Shaping a nanobody against a RelE/ParE family toxin

A phenylalanine on one of the target's helices sits among leucines, an isoleucine and several lysines, with a β-strand nearby. This mixed hydrophobic and charged surface belongs to a type II toxin-antitoxin system RelE/ParE family toxin from the DPANN group. All structures and outcomes here come from computer prediction, not from measurement.

Target sequence: MVYAVFATENLKKELSKLSQQTQTKITKIFLQLKENPYVGDSLKYKFFREKRIKEKRLYYLIYENLSAVLVVAIGGKKTQQKTINHIIYYLSEYKKYMENLFKK

Starting nanobody: QVQLVESGGGLVQVGGSLRLSCVVSGSVSGFIFMGWYRQAPGKRREMVADIINNVVLYYAGSVKGRFTISRDNAKKTSYLQMNNVKPEDTGVYYCRLTFAGSYWGQGTQVTVSS

In silico complex, binder last:
């Protein structure tokens, strides 16, 4: 099964500022998520996962009913818990966003 | 400073093919996310295809199997190959670039006729 992979606009802007070497690794991760989004480590929820990139972590949400993934954040080890809490706080907003993309 | 210029739009017969191009100009040292969107008359703009580097992330269900997004980094150009076009494909096609900011082209009209 192949998943659609989306990234938030703010995340796309953030990723675009990273080094070419890091961008290449992120591209490979997006390909992995497209084929199997469960390759990342599960966080609080089965649908909420992270993938490591050296000292950084890429955070994403799996929407199985839409066969889709939303990548929402990137951050370091020291900010991990703050990033997780922020994503959990906005889960319903992310869900609305994804559902609106697939209404048509 | 960054400009996106679409080209390749026009009139195409049902079942035909058309190739859209989007050239990025200006001070761009690299660009990672490119996408194609379209807006049909009386409808909202919708995402058609999205690509990160050379990895396709998304095709709309209505175009999957018929359209192909690609890019040529040396030419700073994204392409949308439209095959087996249908009347529903009529609309204005926009390319989009995310690089430090978010940029849109002015759009190119595609009209599918019987």
């Amino acid at each position: 099964m192949v998943y659609a992979v989306f990234a938030t606009e703010n995340l796309k802007k953030e990723l675009s500022k990273l080094s070419q070497q890091t961008q290449t690794k992120i591209t490979k991760i997006f390909l992995q998520l497209k084929e199997n989004p469960y390759v990342g480590d599960s966080l609080k929820y089965k649908f909420f996962r992270e993938k490591r990139i050296k000292e950084k972590r890429l955070y994403y949400l799996i929407y199985e009913n839409l066969s889709a993934v939303l990548v929402v954040a990137i951050g370091g080890k020291k900010t991990q818990q703050k990033t997780i809490n922020h994503i959990i706080y906005y889960l319903s907003e992310y869900k609305k966003y994804m559902e609106n993309l697939f209404k048509k | 400073q960054v400009q996106l210029v679409e080209s390749g739009g026009g009139l195409v017969q049902v079942g035909g093919s058309l190739r859209l191009s989007c050239v990025v100009s200006g001070s761009v040292s690299g660009f990672i996310f490119m996408g194609w969107y379209r807006q049909a008359p009386g409808k909202r703009r919708e995402m058609v295809a999205d690509i990160i580097n050379n990895v396709v992330l998304y095709y709309a269900g209505s175009v999957k199997g018929r359209f192909t997004i690609s890019r040529d980094n040396a030419k700073k150009t994204s392409y949308l190959q439209m095959n087996n076009v249908k009347p529903e494909d009529t609309g204005v096609y926009y390319c989009r670039l995310t690089f430090a900011g978010s940029y849109w082209g002015q759009g190119t009209q595609v009209t599918v006729s019987s």

Residues are numbered sequentially along each chain, not by an antibody scheme. Each variant is made from, and compared with, the parent sequence, the best design up to that point.

Would the binder bind better or worse after Ala100→Gly? Result: neither, predicted binding is similar. In CDR3, Ala100 only grazes target Ser16. Glycine makes a backbone hydrogen bond to that serine, but binder Thr98 loses its own, so one bond seems simply to replace another. The parent stays.

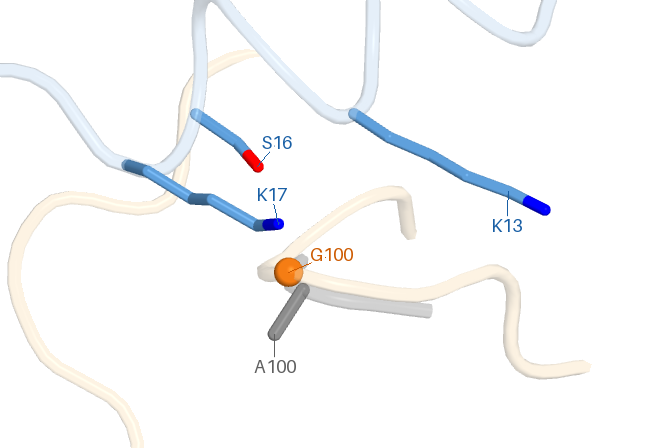
Ala100→Gly near target Lys13, Ser16 and Lys17, with the old side chain gray, the new one orange and target residues blue. Only one of the repeated predictions is pictured each time, with dashes for its possible hydrogen bonds; only those that persist from model to model count as bonds in the text.

Is the variant with Asp50→Gly and Arg96→Ala worse at binding than the parent? Result: yes, it is predicted to be far worse. In the parent, Asp50 in CDR2 forms a salt bridge with target Lys12, and Arg96 in CDR3 forms one with target Glu9. Without both charges, the model cannot place the binder reliably. Charge pairing probably helps orient it, though the two losses cannot be weighed separately.

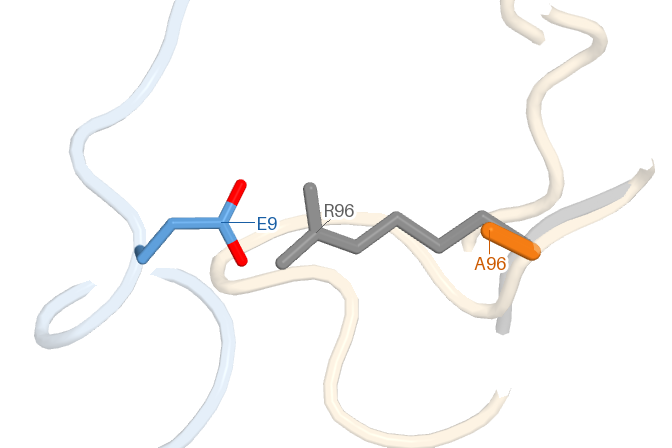
Arg96→Ala beside target Glu9, with the variant laid onto the parent's pose.

If I introduce Phe33→Glu and Asn53→Phe, does binding go down? Result: yes, the prediction drops steeply. Phe33 in CDR1 lies against target Lys12, Leu15 and Phe30, while Asn53 in CDR2 hydrogen-bonds to target Thr27. The variant has no dependable binding mode. A carboxylate in a largely hydrophobic patch is a plausible cause, but so is the loss of asparagine's polar group.

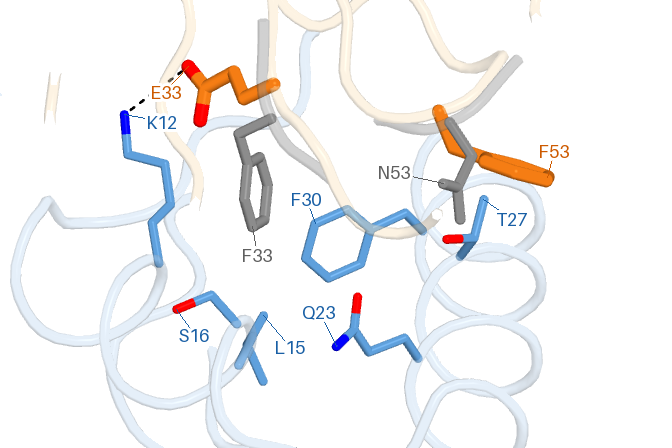
Phe33→Glu and Asn53→Phe with target Lys12, Leu15, Ser16, Gln23, Thr27 and Phe30.

Where does the Ile52→Leu variant land relative to the parent? Result: above it in predicted binding, and it becomes the parent. Isoleucine at this CDR2 position touches target Thr27 and Phe30, whereas leucine keeps only Phe30. The bigger change is in CDR1, where Phe31 now settles against target Leu15, Gln23 and Ile26. Meanwhile binder Ile32 leaves Ser16 and Gln23, and Phe33 leaves Leu15. Moving the side-chain branch may let the neighbouring loop cover the hydrophobic surface better.

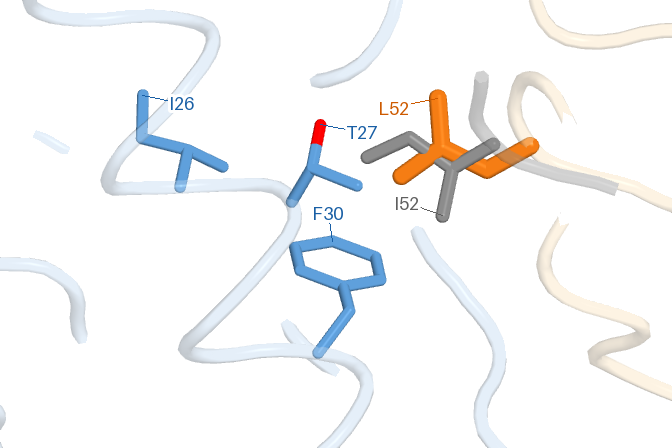
Ile52→Leu with target Ile26, Thr27 and Phe30.

Would binding be better or worse after Phe31→Asp and Ser102→Thr? Result: worse, according to the model. Aspartate gives up the ring's contacts with target Leu15 and Ile26 and merely brushes Gln23. In CDR3, serine and threonine both stay at the fringe of target Glu9 and Lys13. The lost hydrophobic cover is the likelier cause, even though other binder residues pick up contacts with Leu15 and Thr27.

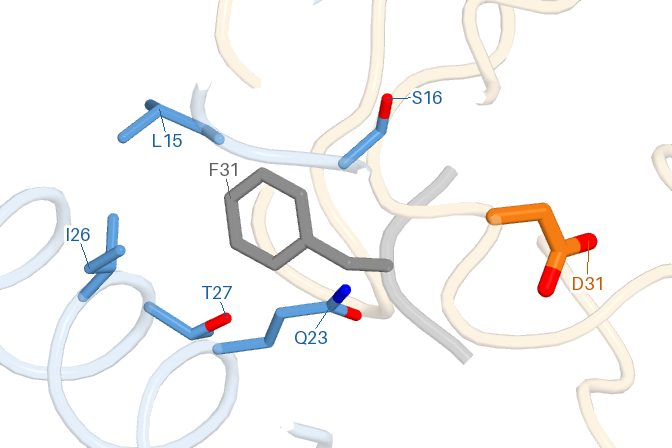
Phe31→Asp with target Leu15, Ser16, Gln23, Ile26 and Thr27.

Is the variant with Gly30→Ser and Phe31→His a poorer binder than the parent? Result: yes, it is expected to be weaker. Neither glycine nor serine at CDR1 position 30 holds a steady target contact. Histidine leaves target Leu15 and Ile26 for Gln20, Gln23 and Thr24, hydrogen-bonding to the threonine. That polar contact may be a poor trade for hydrophobic packing, although the serine could also contribute.

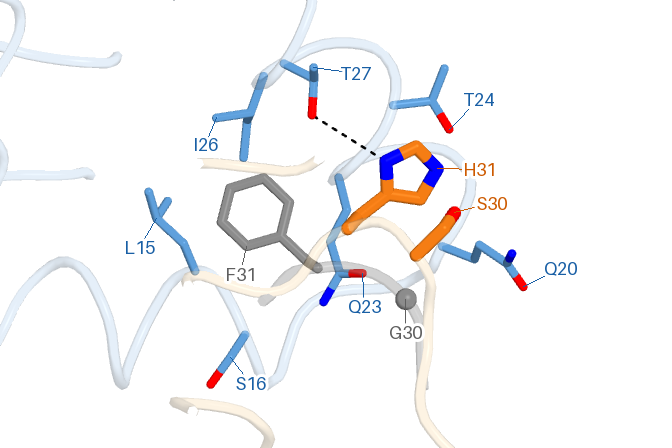
Phe31→His and Gly30→Ser with target Leu15, Ser16, Gln20, Gln23, Thr24, Ile26 and Thr27.

If I introduce Ala100→Gly into the Leu52 parent, does binding go down? Result: no, it holds steady in the prediction. Alanine skims target Ser16, and glycine skims Ser16 and Lys17. The methyl group appears to matter little here, and the parent is unchanged.

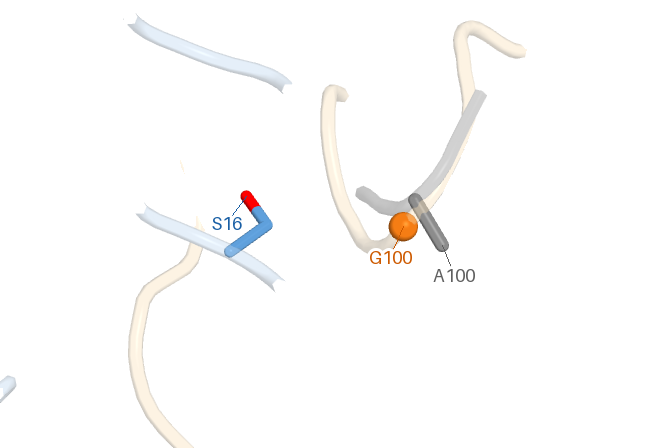
Ala100→Gly beside target Ser16.

Where does the variant with Phe31→Ile and Phe33→Trp land? Result: above the parent in computed binding, so both mutations are carried forward. Ile31 keeps the contacts with target Leu15, Gln23 and Ile26, adds Ser16, and makes a backbone hydrogen bond to Gln23. Trp33 keeps target Lys12 and Phe30 and exchanges Ala7 for Leu15. Binder Phe99 also gains a backbone hydrogen bond to Ser16. A smaller side chain beside a larger ring may fit this surface more closely, but the credit belongs to the pair.

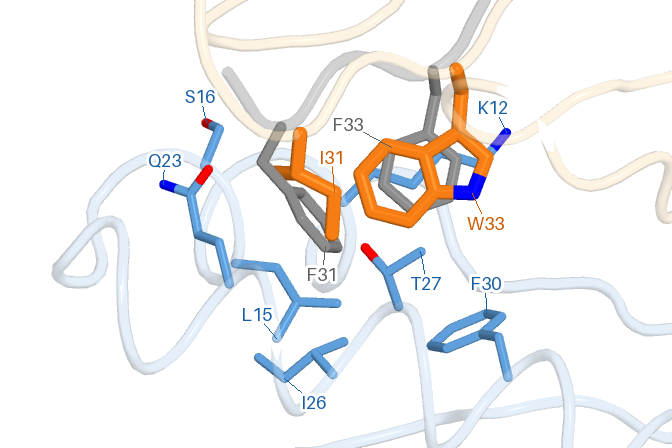
Phe31→Ile and Phe33→Trp with target Lys12, Leu15, Ser16, Gln23, Ile26, Thr27 and Phe30.

Would the binder do better or worse after Gly30→Lys? Result: worse, in the model. Glycine lies lightly against target Gln23, while lysine reaches Gln20. Binder Ile31 loses its contacts with Ser16 and Gln23, including the hydrogen bond, and Ile32 moves against those residues instead. Glycine's flexibility may allow the loop shape that seats Ile31.

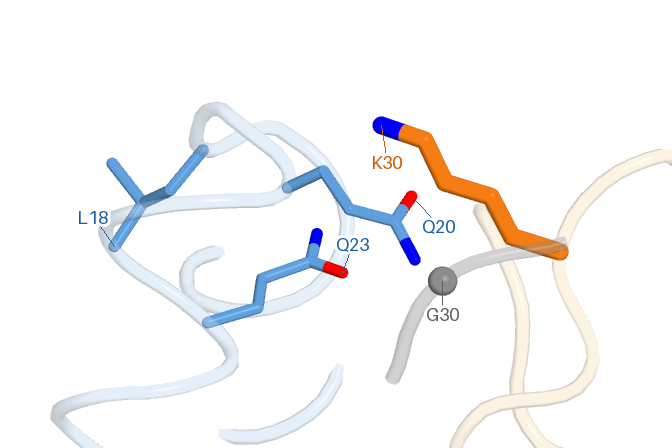
Gly30→Lys with target Leu18, Gln20 and Gln23.

Is the Leu57→Tyr variant worse at binding than the parent? Result: yes, its predicted binding is weaker. Leu57 in CDR2 pairs backbone to backbone with target Val5, and its side chain rests on Val5 and Phe30. Tyrosine keeps that pairing and adds one with Ala7, but its ring lies on Phe6 and the binder adopts a different pose. The ring is probably too bulky for the space leucine fills.

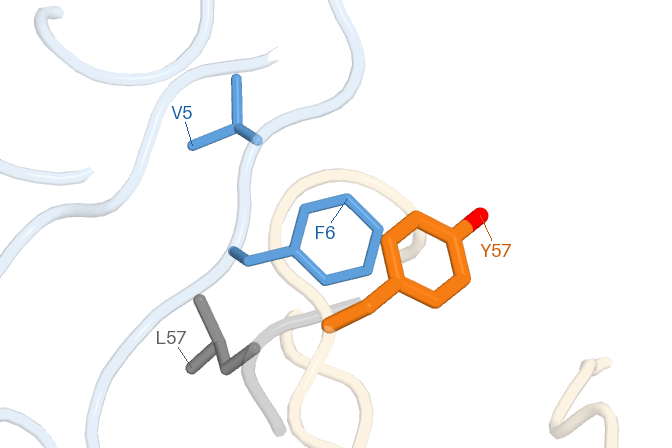
Leu57→Tyr with target Val5 and Phe6, the old binder laid onto the new pose.

If I introduce Gly30→Ala and Leu52→Ile, does binding go down? Result: yes, predicted binding falls sharply. The parent's Gly30 grazes target Gln23 and its Leu52 contacts target Phe30, but the variant finds no convincing placement. Both positions seem to influence how CDR1 sits, so the mutations may compound each other. Ile52 is tolerated in the starting design, and neither mutation can be blamed alone.

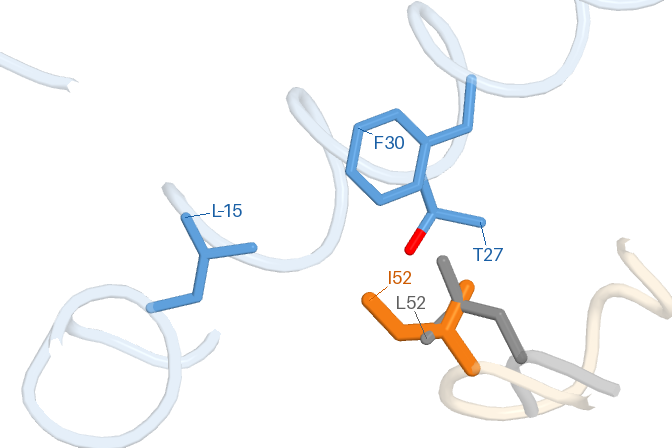
Leu52→Ile with target Leu15, Thr27 and Phe30.

Where does Ala100→Gly land relative to the parent carrying Ile31 and Trp33? Result: above it in the prediction, and Gly100 is kept. Both alanine and glycine make only glancing contact with target Lys13 and Ser16. Binder Leu52 gains target Thr27, while Ile31 and Phe99 lose their contacts with Ser16. These shifts do not clearly explain the gain. Since the same mutation is neutral in the earlier parents, its value seems to depend on the surrounding sequence.

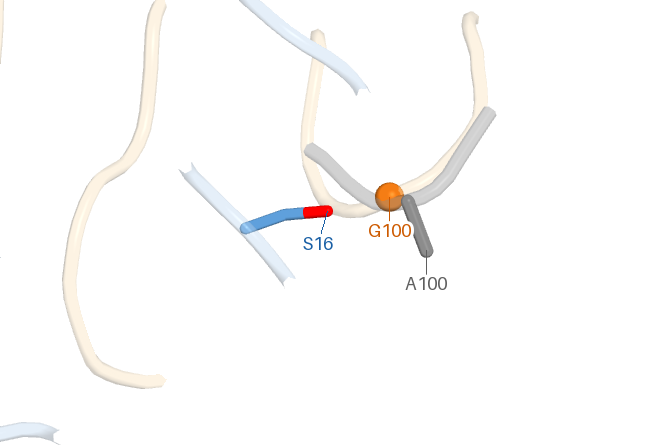
Ala100→Gly next to target Ser16.

Would binding be better or worse after Val56→Pro? Result: worse, as modelled. The backbone hydrogen bond from this CDR2 position to target Lys34 survives. However, binder Val55 loses target Leu31, and Leu57 loses target Phe30. Proline's rigid ring probably bends the segment enough to lift both neighbours away.

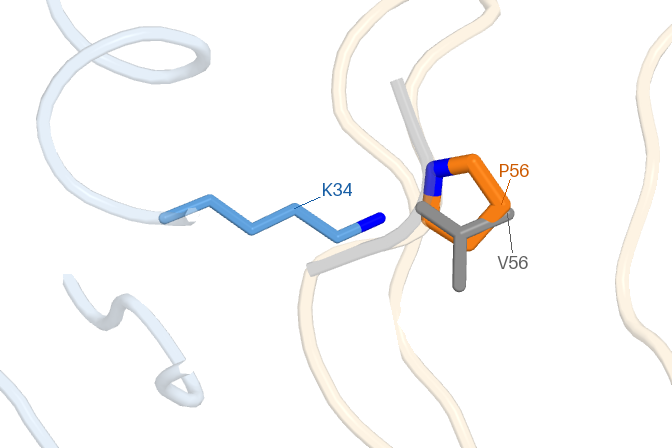
Val56→Pro beside target Lys34.

Is the Tyr58→Gln variant a weaker binder than the parent? Result: yes, it is predicted to be much weaker. Tyr58 in CDR2 lies against target Phe6 and Phe102, and with glutamine the model settles on no trustworthy pose. A flexible amide presumably cannot replace a broad ring against these aromatic residues.

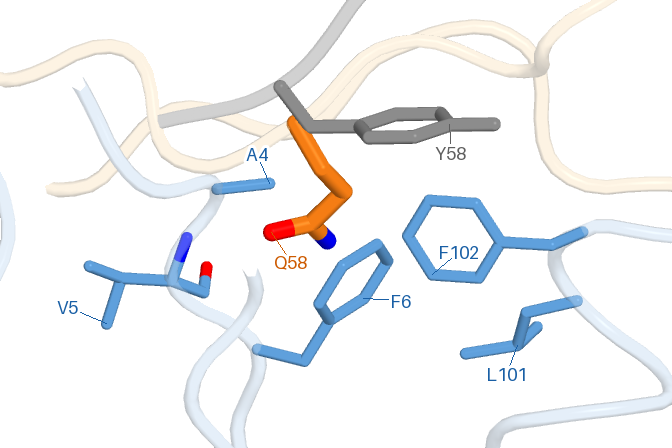
Tyr58→Gln with target Ala4, Val5, Phe6, Leu101 and Phe102.

If I introduce Ile31→Phe, does binding go down? Result: yes, it drops a long way in the prediction. Phenylalanine retains the contacts with target Leu15, Gln23 and Ile26 and the backbone hydrogen bond, and even adds Ser16, while binder Leu52 loses Thr27. That hardly accounts for so large a fall. Phe31 serves in an earlier parent with Phe33, so it may be crowded now that Trp33 is nearby.

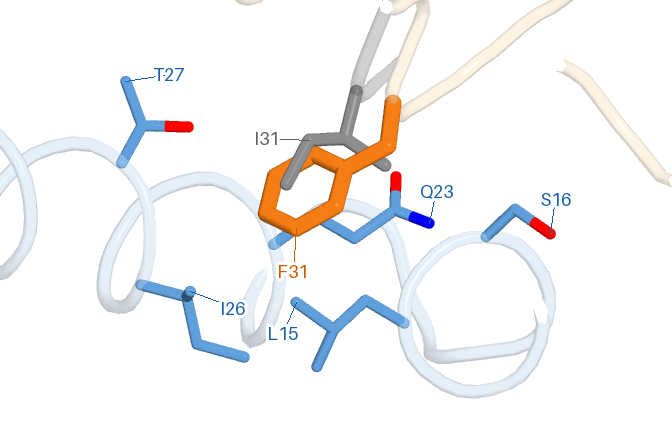
Ile31→Phe with target Leu15, Ser16, Gln23, Ile26 and Thr27.

Where does the Thr98→Ser variant land? Result: far below the parent in predicted binding. Thr98 in CDR3 presses against target Lys12, whereas serine only brushes Lys12 and Glu9. Binder Ile31 loses Ile26 and Leu52 loses Thr27, although Ile31 gains Ser16 and Asn53 hydrogen-bonds to Thr27. Threonine's methyl group may brace the lysine's hydrocarbon stem and steady the surrounding loops.

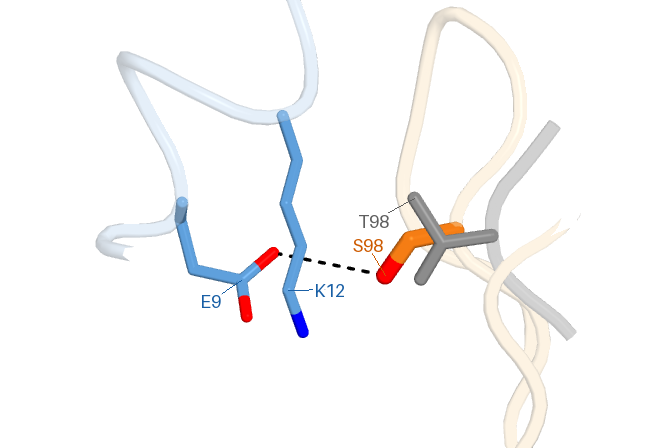
Thr98→Ser with target Glu9 and Lys12.

The best design overall carries Phe31→Ile, Phe33→Trp, Ile52→Leu and Ala100→Gly. It is predicted to bind far better than the starting nanobody, with a confidently modelled interface.

Final sequence: QVQLVESGGGLVQVGGSLRLSCVVSGSVSGIIWMGWYRQAPGKRREMVADILNNVVLYYAGSVKGRFTISRDNAKKTSYLQMNNVKPEDTGVYYCRLTFGGSYWGQGTQVTVSS

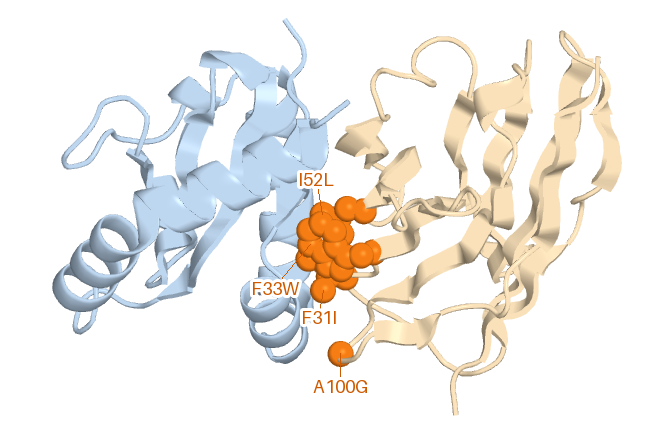
The final complex, with the target pale blue, the binder pale orange and side chains that differ from the start as orange spheres.

The predictions favor hydrophobic cover of the target's helical patch at Leu15, Ile26 and Phe30, supplied by binder Ile31, Trp33 and Leu52. Along the target's strand, they favor Leu57 pairing with Val5 and the aromatic Tyr58 meeting Phe6 and Phe102. Framework Met47 also touches Phe6, and framework Arg44 hydrogen-bonds to the backbone of target Asn100, though neither is varied here.

At the charged edge, the favored design keeps Thr98 against target Lys12 and Arg96 paired with target Glu9, even though that arginine sits near the like charge of Lys12. Asp50 is removed only together with Arg96, so its own value is unresolved. Glycine is preferred at binder position 30 and, in this final setting, at 100.

The predictions argue against polar or charged residues at binder position 31, phenylalanine there alongside Trp33, and glutamate at 33, though the polar and charged replacements all come paired with other mutations. They also disfavor proline at 56, tyrosine at 57, glutamine at 58 and serine at 98. Throughout, they reward close hydrophobic fit more consistently than an added hydrogen bond.